# Antibody side chains against an EcoEI R domain protein

A phenylalanine in a target loop marks this site, beside a largely nonpolar helical surface with polar edges. The target is an EcoEI R protein C-terminal domain-containing protein, and the binder is an antibody Fv. All structures and binding effects here are predictions, and experiments might show something different.

Target sequence: MPFVSRSNEGAIDGVFEQLQEGNAEDFLSDDNPELVAFLNTPIKVSSVSARQFRLMLRRSGLLEQVKAWVAQQDGETQDAFEYSGTFVKDSPMMTAGFQAMGFTTQQIDAFFMAAAQL

Starting antibody: VH: EVQLVESGGGLVQPGGSLKLSCAASGFKFFLYGMNWVRQAPGKGLEWVARILPWFQFLDTYYADSVKDRFTISRDDSKNTAYLQMNNLKTEDTAVYYCARDDDPWRPSFDYWGQGTLVTVSS VL: QTVVTQEPSLTVSPGGTVTLTCGSSTGAVTTGHGANWVQQKPGQAPRGLIGSTSKRFSGTPARFSGSLLGGKAALTLSGVQPEDEAEYYCLLSYGNTGVFGGGTKLTVL

Structure prediction before any mutation:
């Protein structure tokens, strides 16, 4: 199984059962610590749909608080929240909003992964 | 200052029930998962249960030894986690600690309470 | 059933270096097991030291470091102090659940 592909920075970014010429040529044993670490790392989500994001907030009871916060921001932030079809985790609006709520980086990652399941 | 204070321990007969509380202060409780960990007299630590925060759907997880008898819950408006223990057995005798998750993906224990003693004895 | 194994006891001289290990019955320990290290002194509540294999929690002295070593999680104490005499537990995660090892009693002589 364990042929791996690597990013430009050298980190494993894919695992394959057979050699993938030009993509995954690096063979690692099944018990290789780097391979096992990759397979056990949660997949991170970078964006969700507006529907998913708003459903998360509504189910948590936070949607009205978030809307109130957005209403106090500049017009670009208000328009991004109201009209975007996709909410990107690392965007300035998301970063500012999650920081205002007190989320850590790990908690933001978990929020987006949970939202992606809706 | 992060503080966790357990309460509700006591003496109960086998087959009985008891509900423990873990009152939290000094942090935004609603953003954190919480764990119960127990220690029988003279023994090591045993992880018991975990509850995730609201944005992970309040999902709960249990050690096999307590599954179907214990229920972990939380009330974010009171900054409190709970452990409802039913059908108690003598092997459930232990000091019960609550601990805050540092890691949203798996049990983690950056802050601990001082514990509450549960004794299950005839 | 999953067993997490630690050395029952270890001894180290003040100023010395000691490594505690934490093995899994299921195979090699990885970062996915998110090893936690917990210190407990007699008559006291446990204290979290390290999570996620190598992350020192707030207040954990720099002489404590966590790593993976030879297919096990490892806690290394460099420059051991007398107050480090304690019992040390590791927990390995298996998905959203966890299993503690039996603990290592560290004696500083």
């Amino acid at each position: 199984m364990p042929f791996v592909s690597r990013s430009n920075e050298g980190a494993i970014d894919g695992v394959f059962e057979q050699l993938q010429e030009g993509n995954a040529e690096d063979f690692l044993s099944d018990d290789n610590p780097e391979l096992v670490a990759f397979l056990n790392t949660p997949i991170k989500v970078s964006s969700v749909s507006a529907r998913q994001f708003r459903l998360m907030l509504r189910r948590s009871g936070l949607l009205e608080q978030v809307k109130a916060w957005v209403a106090q921001q500049d017009g670009e932030t208000q328009d991004a929240f109201e009209y975007s079809g996709t909410f990107v985790k690392d965007s300035p609006m998301m970063t500012a909003g999650f920081q205002a709520m007190g989320f850590t980086t790990q908690q933001i990652d978990a929020f987006f992964m949970a939202a992606a399941q809706l | 200052e992060v503080q966790l204070v357990e309460s509700g321990g006591g003496l109960v007969q086998p087959g009985g029930s008891l509900k423990l509380s873990c009152a939290a202060s000094g942090f935004k409780f609603f953003l954190y998962g919480m764990n119960w960990v127990r220690q029988a007299p003279g023994k090591g630590l045993e992880w018991v249960a975990r509850i995730l925060p609201w944005f992970q759907f309040l999902d709960t997880y249990y050690a096999d030894s307590v599954k179907d008898r214990f229920t972990i819950s939380r009330d974010d408006s009171k900054n409190t986690a709970y452990l409802q223990m039913n059908n108690l057995k003598t092997e459930d005798t232990a000091v019960y600690y609550c601990a805050r998750d540092d890691d949203p993906w798996r049990p983690s224990f950056d802050y601990w309470g001082q514990g509450t003693l549960v004794t299950v004895s005839s | 059933q999953t067993v997490v194994t630690q050395e029952p006891s270890l001894t180290v001289s003040p100023g010395g270096t000691v490594t505690l290990t934490c093995g899994s019955s299921t195979g090699a320990v990885t970062t996915g097991h998110g090893a936690n290290w917990v210190q407990q002194k007699p008559g006291q509540a446990p204290r979290g030291l390290i999570g996620s294999t190598s992350k020192r929690f707030s207040g954990t002295p720099a002489r404590f470091s966590g790593s993976l070593l030879g297919g096990k999680a490892a806690l290394t104490l460099s420059g051991v102090q007398p107050e480090d005499e304690a019992e040390y537990y590791c927990l390995l995660s298996y998905g959203n659940t966890g299993v503690f090892g039996g603990g290592t009693k560290l004696t500083v002589l």

Numbering is sequential along each chain, and antibody residues are marked heavy or light. Each candidate is made from and compared with the working design, the best so far.

## 1. Light Gly32

What happens on swapping light glycine 32 to aspartate, where the glycine has no steady target contact?

Result: Predicted binding is unchanged, and the starting antibody remains the working design. The aspartate only grazes target Asn40, probably too lightly to matter.

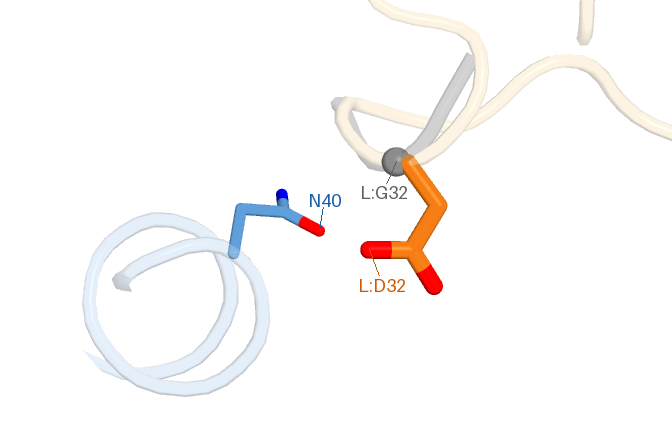
Light glycine 32 to aspartate near target Asn40, with the old residue gray, the new orange and the target blue. Dashes in these pictures mark polar contacts in a single prediction; the text follows the consensus of the predictions, so the two can differ.

## 2. Heavy Pro104 and Trp105

In CDR-H3, heavy Pro104 rests on target Gln106 and Ala110, and heavy Trp105 on target Pro42, Ala110 and Met113. What follows from swapping proline 104 to isoleucine and tryptophan 105 to glycine?

Result: The candidate comes out behind in the prediction, with no reliable pose. Lost ring packing or a looser loop could be responsible.

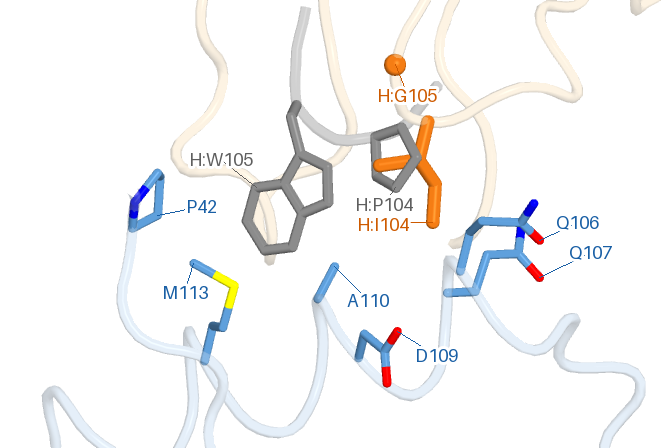
Heavy proline 104 to isoleucine and tryptophan 105 to glycine, with target Pro42, Gln106, Ala110 and Met113.

## 3. Heavy Pro104 and light Thr31

How about heavy proline 104 to histidine with light threonine 31 to valine? The proline meets target Gln106 and Ala110; the threonine has no regular partner.

Result: Predicted binding is reduced, and the placement is uncertain. Both candidates lacking the proline fall behind, suggesting that it shapes the loop, though neither isolates it.

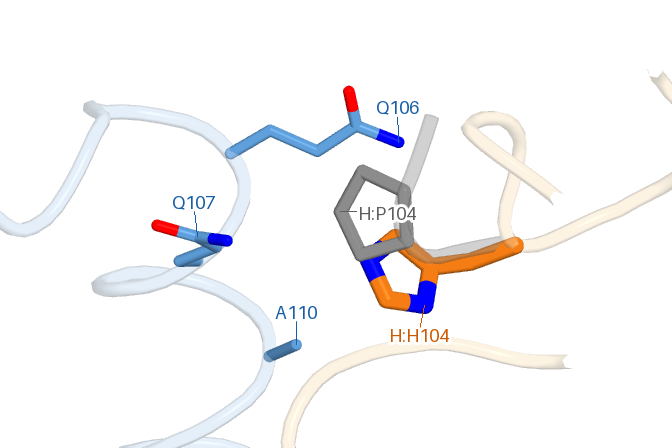
Heavy proline 104 to histidine, with target Gln106, Gln107 and Ala110.

## 4. Heavy Trp105 and light Thr30

Heavy Trp105 lies against target Pro42, Ala110 and Met113, while light Thr30 brushes target Ala37. What comes of swapping tryptophan 105 to phenylalanine and threonine 30 to phenylalanine?

Result: The pair is predicted to be advantageous and enters the working design. Heavy Phe105 keeps the tryptophan's partners and adds target Asp109, while light Phe30 makes no lasting contact. The pose shifts, and heavy Arg106 gains a hydrogen bond to the backbone of target Asn40. The smaller ring may seat CDR-H3 better, but either swap could contribute.

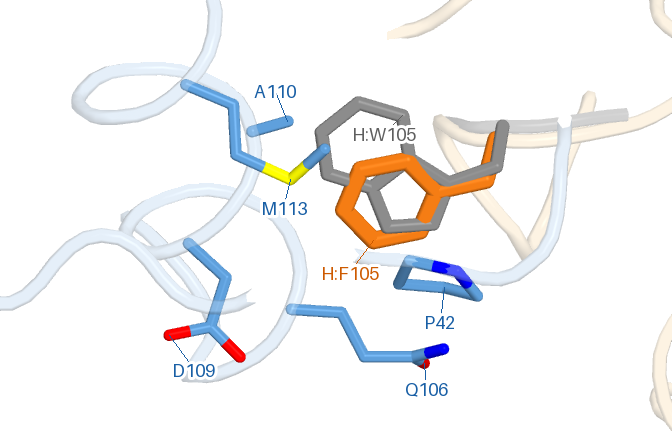
Heavy tryptophan 105 to phenylalanine, with target Pro42, Asp109, Ala110 and Met113.

## 5. Heavy Tyr32 and Phe55

Heavy Tyr32 skims target Thr104 and Gln107, and heavy Phe55, in CDR-H2, presses against target Phe103, Gln107, Ala110 and Phe111. How do tyrosine 32 to glutamine and phenylalanine 55 to methionine fare together?

Result: Predicted binding is sharply reduced, and no dependable pose emerges. Flexible methionine may substitute poorly for a ring among the target's phenylalanines, although the glutamine could also cost something.

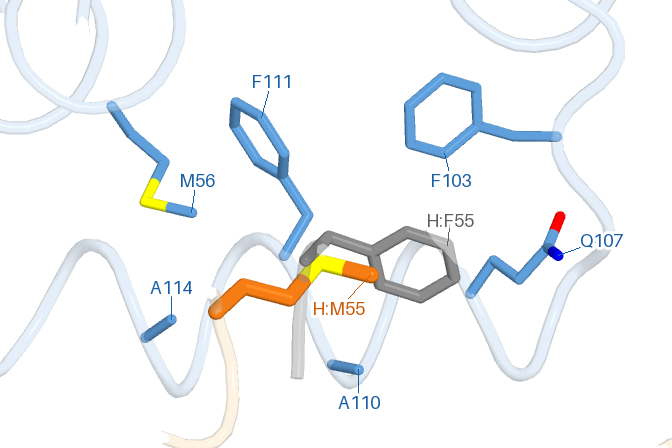
Heavy phenylalanine 55 to methionine, with target Phe103, Ala110 and Phe111.

## 6. Heavy Leu31 and light Ser93

In CDR-H1, heavy Leu31 sits against target Gly102 and Phe103, its backbone hydrogen-bonded to target Gln107. Light Ser93 has no steady contact. What about leucine 31 to tryptophan with serine 93 to leucine?

Result: This candidate comes out far behind in the prediction, without a trustworthy pose. Tryptophan may be too bulky beside the target loop, but the two effects cannot be separated.

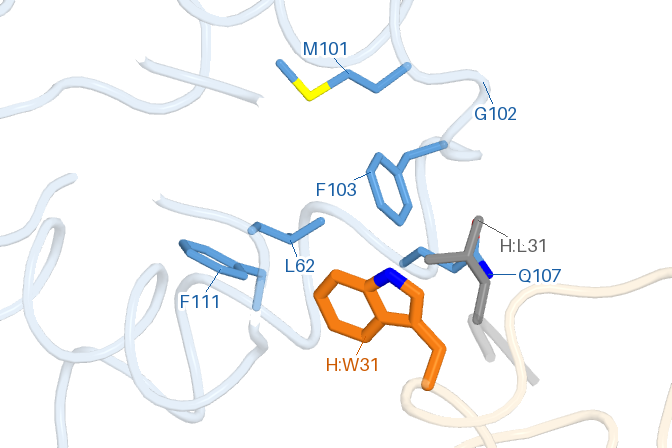
Heavy leucine 31 to tryptophan, with target Gly102, Phe103 and Gln107.

## 7. Light Gly95

Light Gly95, in CDR-L3, just reaches target Asn40. What does swapping glycine 95 to arginine do?

Result: The swap is predicted to be tolerated, without a gain, so glycine stays. The arginine hydrogen-bonds to target Asn40 through its backbone, which suggests that its long side chain adds little.

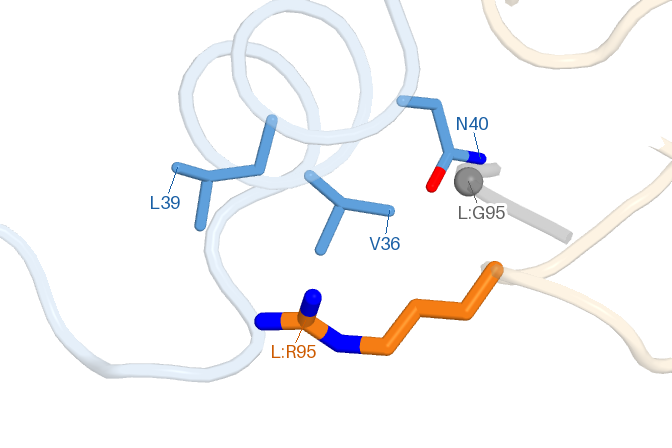
Light glycine 95 to arginine, with target Val36, Leu39 and Asn40.

## 8. Heavy Phe55

What is the effect of heavy phenylalanine 55 to alanine, where the ring contacts target Phe103, Gln107, Ala110 and Phe111?

Result: The swap is predicted to be severely damaging, leaving the pose unresolved. This single change isolates the importance of heavy Phe55: a methyl group probably cannot cover the nonpolar patch that the ring does.

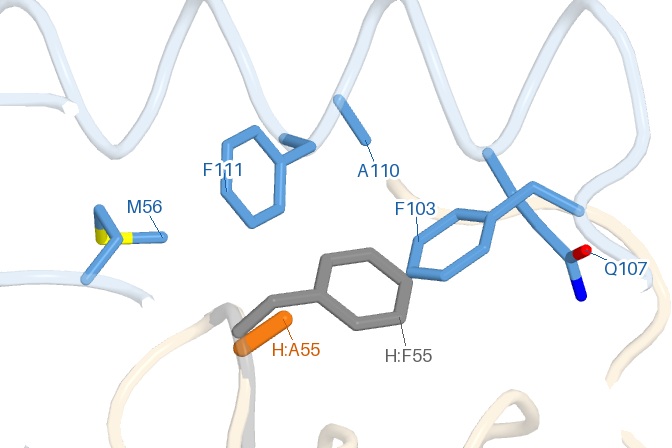
Heavy phenylalanine 55 to alanine, with target Phe103, Ala110 and Phe111.

## 9. Light Phe30 and His33

Neither of these CDR-L1 residues consistently meets the target. What happens with light phenylalanine 30 to methionine and histidine 33 to leucine?

Result: The candidate comes out level in the prediction and is set aside. Light Met30 settles against target Pro33 and Ala37, and light Leu33 grazes target Val36 and Asn40. The contacts do not explain why this added packing brings no gain.

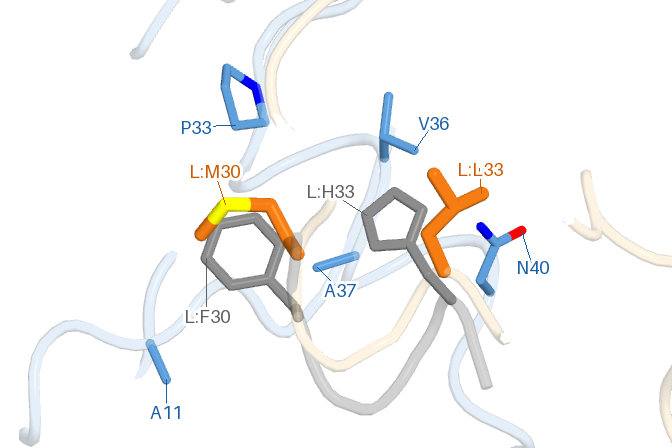
Light phenylalanine 30 to methionine and histidine 33 to leucine, with target Pro33, Val36, Ala37 and Asn40.

## 10. Heavy Leu31 and light Ser93

How does heavy leucine 31 to histidine fare with light serine 93 to valine? The leucine engages target Gly102, Phe103 and Gln107; the serine has no regular partner.

Result: Predicted binding is reduced. The antibody takes a different pose, with heavy His31 only brushing target Gln117 and light Val93 just reaching target Gln107. A polar ring may suit the target loop less well than leucine, though the valine could share responsibility.

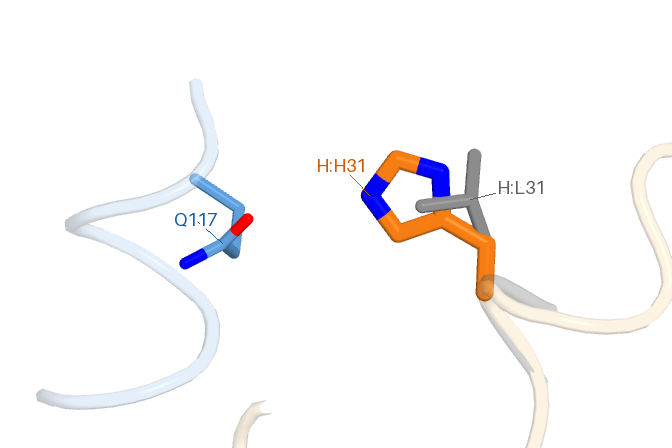
Heavy leucine 31 to histidine, with target Gln117.

## 11. Heavy Leu31 and light Gly32

Heavy Leu31 still meets target Gly102, Phe103 and Gln107, and light Gly32 now skims target Thr41. What follows from leucine 31 to phenylalanine and glycine 32 to tyrosine?

Result: The pair is predicted to be strongly damaging, with no reliable placement. Every ring tried at heavy position 31 accompanies a loss, so leucine's size and shape may matter, although each comes with a light-chain swap.

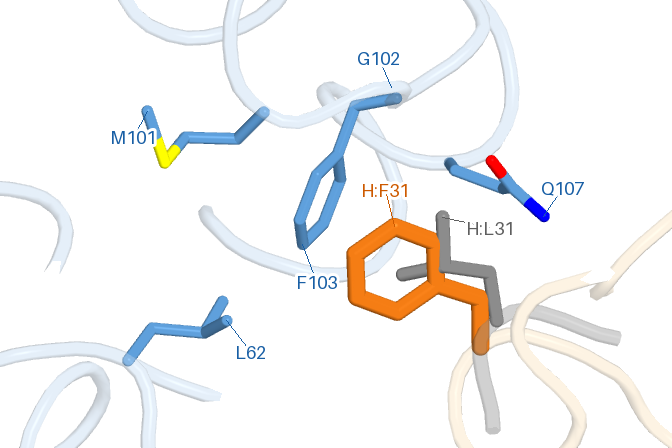
Heavy leucine 31 to phenylalanine, with target Gly102, Phe103 and Gln107.

## 12. Heavy Trp54

In CDR-H2, heavy Trp54 leans on target Ser60, Leu62 and Phe111. What comes of swapping tryptophan 54 to arginine?

Result: Predicted binding is improved, and the arginine joins the working design. It stays against target Ser60 and hydrogen-bonds to the backbone of target Arg59. Its position gives up packing with target Leu62 and Phe111, and heavy Phe55 loses its packing against target Gln107. A long hydrogen-bond donor plausibly suits this helix end, where backbone carbonyls tend to be exposed.

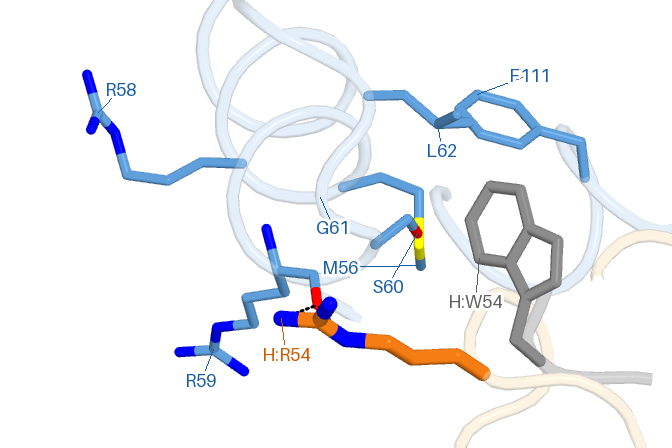
Heavy tryptophan 54 to arginine, with target Arg59, Ser60, Leu62 and Phe111.

## 13. Light Thr26 and Thr97

What about light threonine 26 to arginine in CDR-L1, with threonine 97 to glycine in CDR-L3? Neither threonine has a steady target contact.

Result: The candidate comes out ahead in the prediction, and both swaps are kept. Light Arg26 grazes target Asp13 and Phe38, while light Gly97 has no lasting contact. Attraction to the aspartate or altered loop flexibility might help, but such slight contacts do not explain the gain.

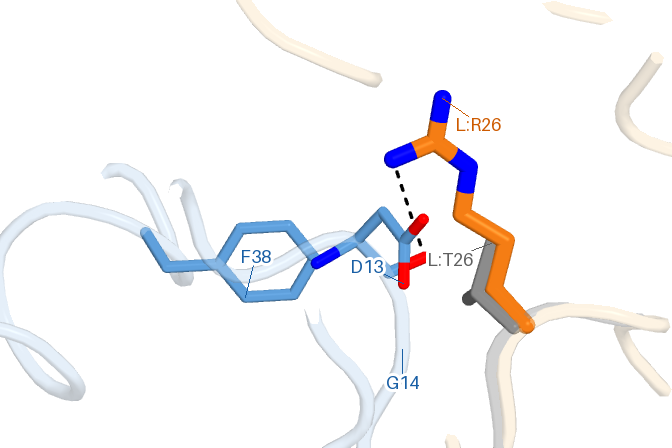
Light threonine 26 to arginine, with target Asp13, Gly14 and Phe38.

## 14. Heavy Tyr32 and Phe55

Heavy Tyr32 brushes target Thr104 and Gln107, and heavy Phe55 rests on target Phe103, Ala110 and Phe111. How does tyrosine 32 to glutamine fare with phenylalanine 55 to tyrosine?

Result: Predicted binding is reduced, so the working design stands. Heavy Gln32 hydrogen-bonds to target Gln107 and heavy Tyr55 keeps the ring's partners, so the contacts leave the loss unexplained. A hydroxyl in nonpolar surroundings may be costly, as may losing heavy Tyr32.

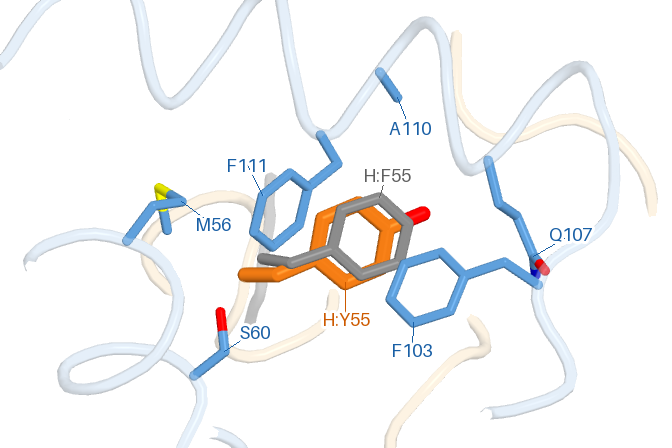
Heavy phenylalanine 55 to tyrosine, with target Phe103, Ala110 and Phe111.

## The resulting design and the target's preferences

Candidate 13 is the overall best, carrying heavy Arg54 and Phe105 with light Arg26, Phe30 and Gly97. It comes out far ahead of the start in the prediction, with moderate confidence in its modelled interface.

Final antibody: VH: EVQLVESGGGLVQPGGSLKLSCAASGFKFFLYGMNWVRQAPGKGLEWVARILPRFQFLDTYYADSVKDRFTISRDDSKNTAYLQMNNLKTEDTAVYYCARDDDPFRPSFDYWGQGTLVTVSS VL: QTVVTQEPSLTVSPGGTVTLTCGSSRGAVFTGHGANWVQQKPGQAPRGLIGSTSKRFSGTPARFSGSLLGGKAALTLSGVQPEDEAEYYCLLSYGNGGVFGGGTKLTVL

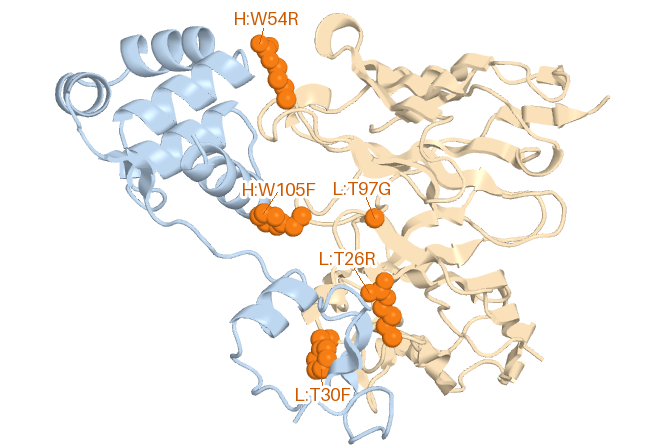
The whole final complex, with the target pale blue, the antibody pale orange and side chains that differ from the start as orange spheres.

The predictions favor a nonpolar core from the heavy chain: Phe55 against target Phe103 and Phe111, Leu31 beside target Gly102, and Pro104 and Phe105 around target Ala110. Heavy Phe57, never varied, extends this packing to target Met56, Ala114 and Leu118.

At the rim, they favor hydrogen-bond donors facing the target backbone, most clearly heavy Arg54 at target Arg59. Heavy Lys28 and Arg106, also never varied, do likewise at target Met101 and Asn40. The light chain's role is less clear, although its Phe30 ends up against target Val15 and Leu39.

The predictions argue most directly against shrinking heavy Phe55. On the weaker evidence of paired swaps, they also disfavor methionine or tyrosine there, glutamine at heavy 32, rings at heavy 31, glycine at heavy 105 and replacing heavy Pro104.